Mutations in a nanobody designed against a double zinc ribbon protein

A leucine set in a short loop between two cysteines marked the site studied on the target, a double zinc ribbon protein from Planctomycetota. Every structure and every effect on binding described here came from computation, and none was measured.

Target sequence: MLTIGTCRLCGAGPLGLRRCGVCRRVVVLCDECDAAWPTADTGVRPTYSIEGDMPCPGCRASLVSDGSGWATRDEALEASWDIPMDGLREVPANDPAPPLRGN

Starting nanobody sequence: QVQLQESGGGSVQAGGSLKLSCAASGRTSSIILIGWFRQAPGQDREFVATIFFLGVAFYADSVKGRFTISRDNAKNTGYLQMNSLKPEDTAVYYCAARPLRRETPSRYYAYWGQGTQVTVSS

Residues were numbered sequentially along each chain, without an antibody scheme. In the starting model, the nanobody's CDR2 lay against that leucine, L9, and its neighbours from R8 to G11. Arginines in CDR3 faced the target's acidic stretch from D31 to D34, while binder F37, F47 and F58 covered a patch around target Y48 and I50. Each round mutated the best design so far, called the reference, and was compared with it.

Round 1 combined F52D, F58L and L100M, and predicted binding was greatly reduced. In the reference, binder F52 rested on target L9 and C33, binder F58 on target R45, P46 and Y48, and binder L100 on target E32. The variant could not be placed reliably, so its contacts were unknown. Removing two aromatic rings and putting a charge beside target L9 plausibly hurt, but no mutation was isolated.

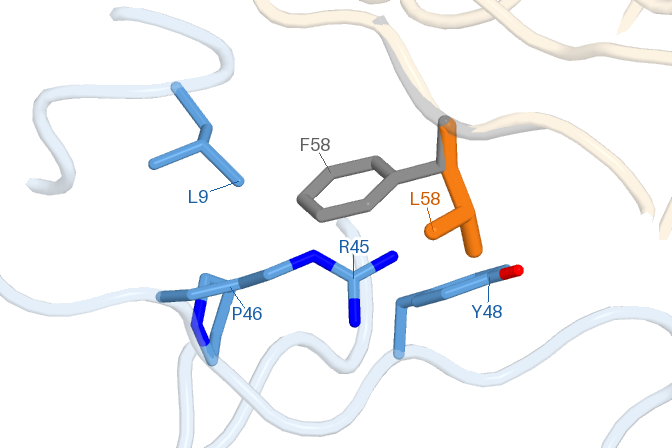
F58L near target L9, R45, P46 and Y48, with the variant laid onto the reference pose, the old side chain gray, the new one orange and target residues blue. These views use one predicted model apiece and draw its polar contacts as dashes; only those that persist from model to model count as bonds in the text.

With I32F, Y108L and Y109F, round 2 came out far behind in the prediction. The new ring at binder position 32 reached target A12 and E32 as well as C10, while binder L108 gave up the tyrosine's contact with target E51. Binder F37, F52 and F53 lost their packing against target I50, L9 and C10, respectively, suggesting that the added contacts came at the expense of the existing fit.

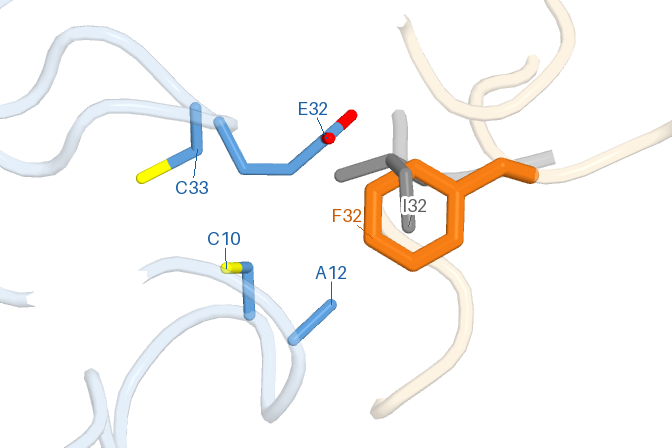
I32F beside target C10, A12, E32 and C33.

Round 3 introduced I31L, L54Y and Y108F, and predicted binding improved, making this variant the reference. Binder Y54 covered target R8 to G11 as leucine had and kept the backbone hydrogen bond to L9. Binder position 31 made no lasting contact in either form, F108 only grazed target E51, and binder R107 gained packing against target D34. These small shifts did not explain the gain.

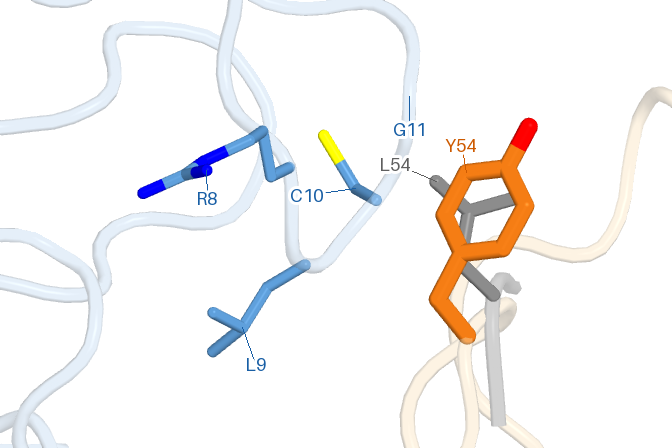
L54Y beside target R8, L9, C10 and G11.

F58D alone, in round 4, sharply decreased predicted affinity. The aspartate formed a salt bridge with target R45 and a hydrogen bond with target Y48, against which it still lay, but the ring's packing on R45 and P46 was gone. Broad nonpolar coverage appeared to be worth more here than polar pairing, which must offset the cost of stripping water from charged groups.

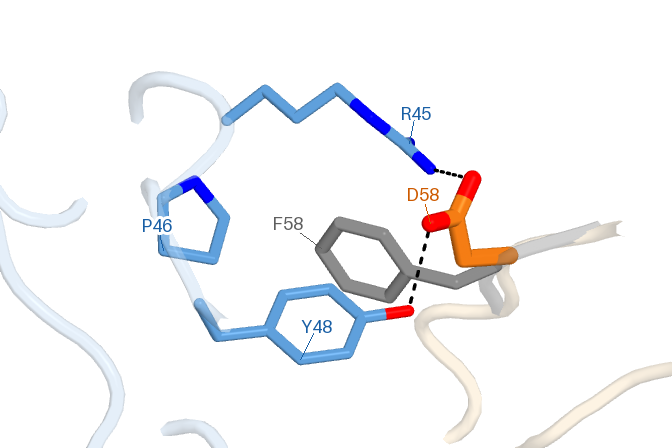
F58D beside target R45, P46 and Y48.

Round 5 tested F58Y, and the modelled interface deteriorated, though less than with aspartate. Tyrosine stayed against target R45 and Y48 but exchanged packing on P46 for a hydrogen bond to its backbone. Both single mutations thus traded the proline contact for polar interactions, suggesting that this patch suited a wholly nonpolar ring.

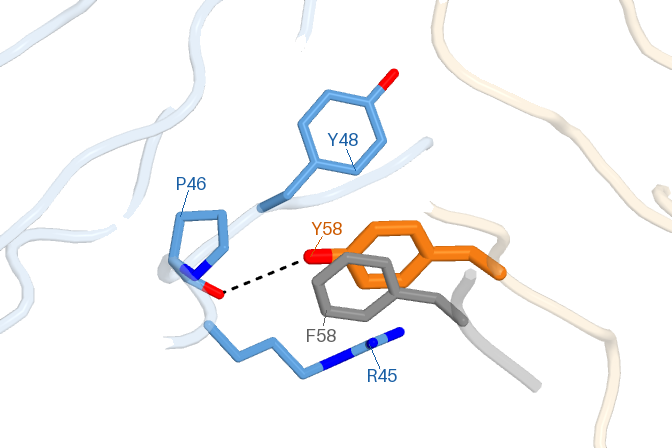
F58Y beside target R45, P46 and Y48.

In round 6, L33I, Y54L and V56P together came out ahead in the prediction and were carried forward. Binder L33 had only brushed target Y48, whereas I33 settled against target C33. The restored leucine at binder position 54 kept the same loop contacts, and proline took over valine's contact with target L9. Binder T50 and F58 gained packing on target Y48 and L9, respectively, while binder I32 left target C10. Closer nonpolar packing or a stiffer CDR2 may have helped, despite binder K64 approaching the like charge of target R45.

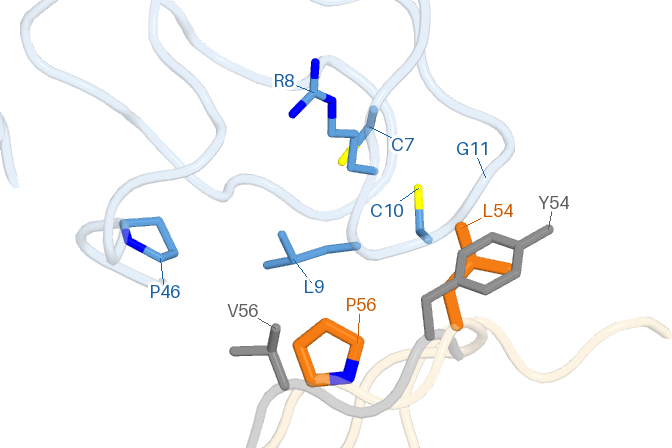
Y54L and V56P with target C7 to G11 and P46.

Round 7 brought F52V, R98K and R101N, and predicted binding fell steeply. Binder V52 touched target L9 and C10 but no longer C33. Binder K98 and N101 still hydrogen-bonded to the target backbone, yet the arginines' salt bridges to target D31 and D34 disappeared. New salt bridges from binder R102 and R107 did not rescue the variant, hinting that the placement of positive charge mattered.

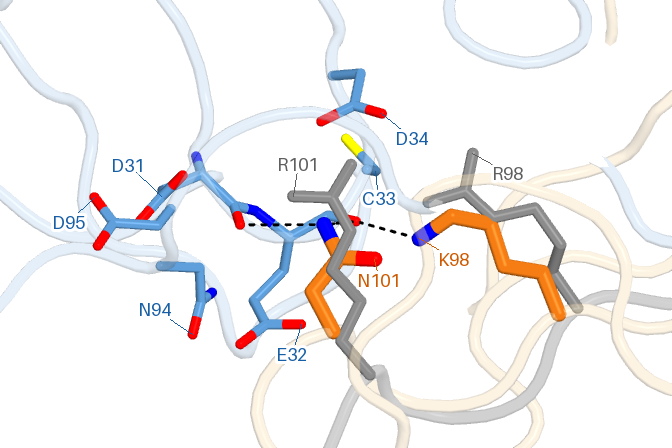
R101N and R98K with target D31 to D34, N94 and D95.

I32L, F53I and Y109F followed in round 8, and the modelled interface deteriorated markedly. Binder L32 kept contact with target E32 but lost C33, and binder I53 stayed on target C10 without the backbone hydrogen bond that F53 had made to target L9. Binder F109 gained packing and a backbone hydrogen bond with target I50. A looser fit around the cysteines may have outweighed that gain.

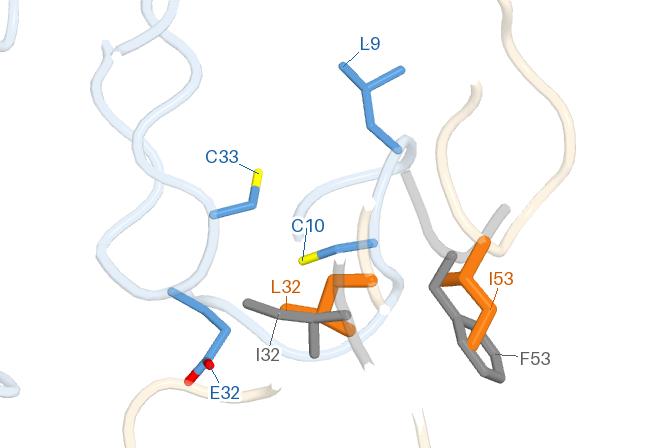
I32L and F53I with target L9, C10, E32 and C33.

Round 9 combined F52W, P56G and Y109F, giving a large decrease in predicted affinity. Tryptophan added target C10 and Y48 to the contacts of binder F52, and binder F109 lay against target I50. Glycine, however, scarcely reached target L9, and binder T50 lost target Y48. A more flexible CDR2 or crowding by the larger ring could have been responsible.

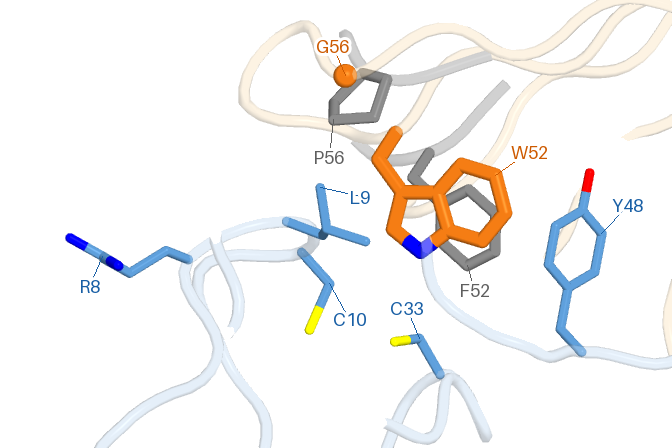
F52W and P56G with target R8, L9, C10, C33 and Y48.

The round 10 variant, carrying L54D, R101N and R107P, finished far behind in the prediction. The mutations removed a leucine covering target R8 to G11, an arginine paired with target D31 and D34, and another arginine resting on target M54. No dependable model of the complex emerged, so the cost of losing nonpolar cover and positive charge could only be inferred.

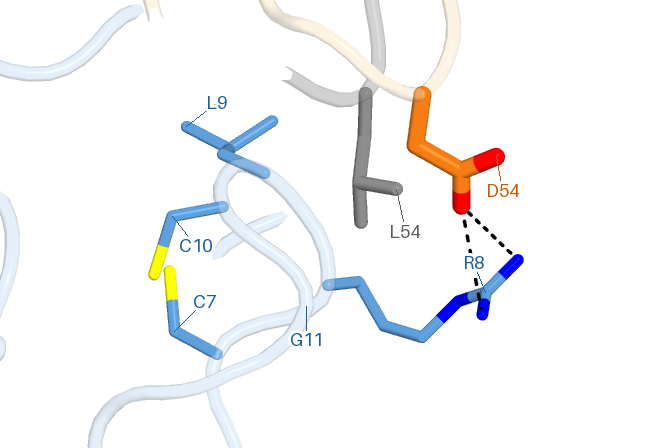
L54D beside target C7 to G11.

In round 11, R98K, F108Y and Y109F strongly reduced predicted binding. Lysine preserved the arginine's hydrogen bond to the target E32 backbone and its salt bridge with D34. Binder Y108 touched target G52 as well as E51, and binder F109 lay on target I50. Although binder R101 lost its packing against target E32, the contacts offered little to account for so large a drop.

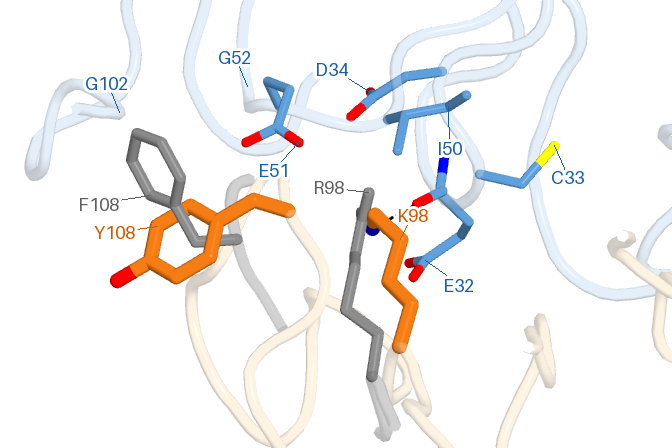
F108Y and R98K with target E32 to D34 and I50 to G52.

Round 12 tested F53W alone, and predicted binding was essentially unchanged, so the reference stood. Tryptophan remained on target C10 and reached target L100 and G102, but the backbone hydrogen bond to target L9 was lost. The position seemed to accept a larger aromatic ring without profiting from it.

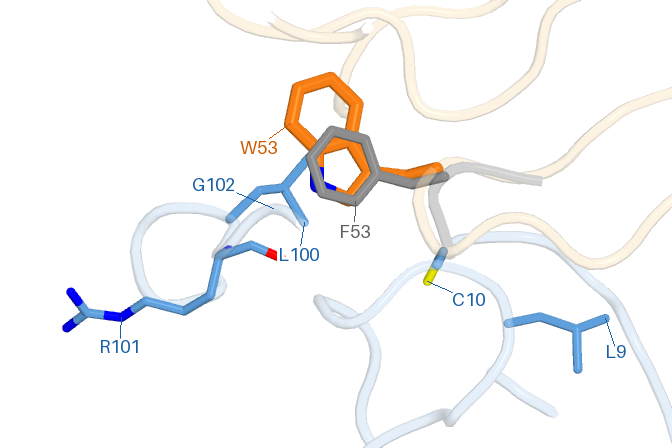
F53W with target L9, C10, L100, R101 and G102.

R101K, the sole mutation of round 13, increased predicted affinity and entered the reference. Lysine kept the hydrogen bonds to target D31 and E32, the packing on E32 and the salt bridge with D34. It lost the salt bridge with D31 and gained contact with target N94. Binder R98 and R107 also acquired hydrogen bonds to the backbone of target C33 and G52, respectively. The smaller cationic group may have let CDR3 settle more closely.

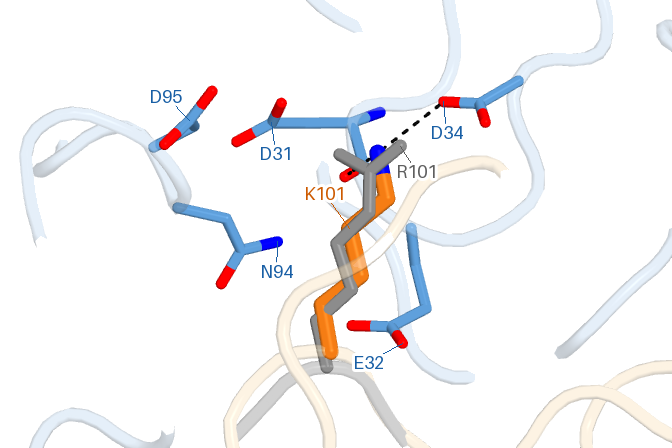
R101K with target D31, E32, D34, N94 and D95.

Round 14 introduced F52W, E103W and T104Y, and came out behind in the prediction. Binder W52 again reached target C10 and Y48 in addition to L9 and C33. Binder W103, like the glutamate before it, found no stable partner, while binder Y104 gained contact with target L100. Both variants containing W52 had therefore widened their contacts without benefit, although that mutation was not tested alone.

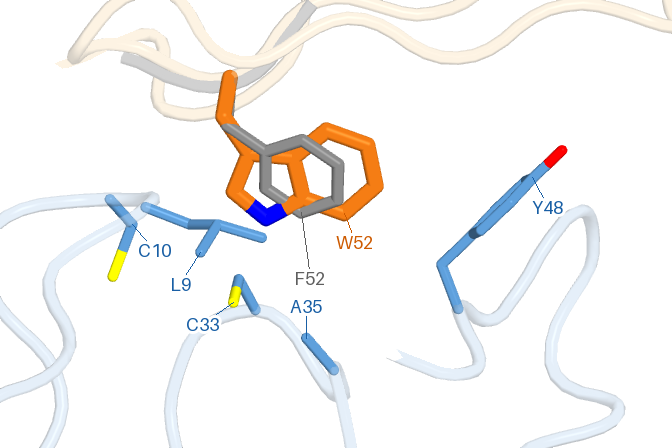
F52W with target L9, C10, C33, A35 and Y48.

With F52P, L54D and K101R in round 15, predicted binding was severely reduced. The model gave no trustworthy placement from which to read new contacts. Arginine at binder position 101 had served in earlier references, so the likelier causes were the replacements of binder F52 and L54, both of which had lain against target L9.

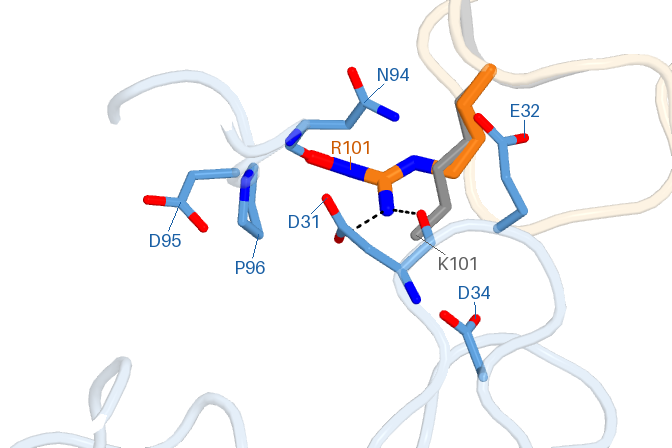
K101R with target D31, E32, D34 and N94 to P96.

Round 16 combined R98L, F108M and Y109F, and the modelled interface deteriorated greatly. Binder L98 merely grazed target E32, having lost the arginine's salt bridge with D34 and its hydrogen bonds to the E32 and C33 backbone. Binder M108 made only glancing contact with target E51 and G52, where the ring had packed, and binder position 109 still hardly reached target I50. A nonpolar side chain facing the acidic stretch was a plausible part of the loss.

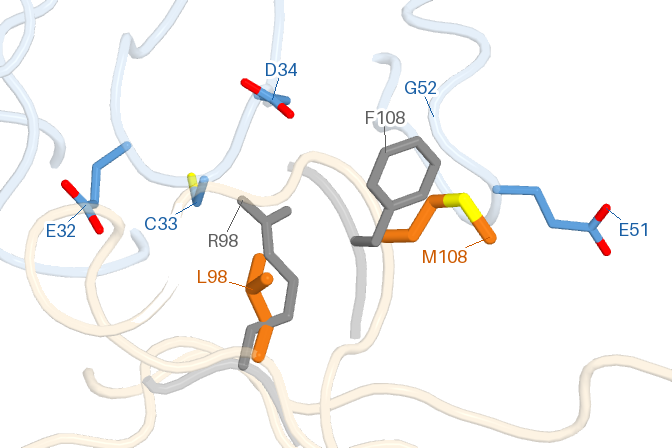
R98L and F108M with target E32, C33, D34, E51 and G52.

The best design overall was the round 13 variant, which came out far ahead of the start in the prediction and had a confidently modelled interface. It carried I31L, L33I, V56P, R101K and Y108F, with position 54 returned to leucine.

Final nanobody sequence: QVQLQESGGGSVQAGGSLKLSCAASGRTSSLIIIGWFRQAPGQDREFVATIFFLGPAFYADSVKGRFTISRDNAKNTGYLQMNSLKPEDTAVYYCAARPLKRETPSRFYAYWGQGTQVTVSS

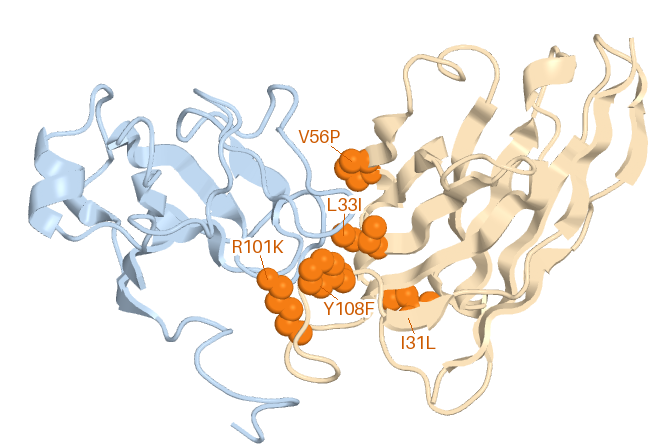
The whole final complex, with the target pale blue, the binder pale orange and side chains that differ from the start as orange spheres.

Taken together, the predictions favored nonpolar cover around target L9, C10 and C33, supplied by binder I32, I33, F52, L54 and P56, with phenylalanine or tryptophan at position 53. Binder position 54 kept its backbone hydrogen bond to target L9 as either leucine or tyrosine. Against target R45, P46 and Y48, single mutations supported phenylalanine at binder position 58 over tyrosine or aspartate, while binder F37, F47 and F108 extended the aromatic cover toward target I50 and E51. The acidic stretch from target D31 to D34 was best met by cationic hydrogen-bond donors, with arginine at binder position 98 and lysine at 101, the only gain traced to a single mutation.

The predictions disfavored aspartate at binder position 58, along with every combination that put aspartate at 54 or glycine at 56, replaced I32, F52 or R98, or included R101N or Y109F, although those mutations were never isolated. Extra bulk or a new salt bridge was no assurance of better predicted binding, and the favored designs kept both the nonpolar fit of CDR2 and the positive charge that CDR3 directed at target D34.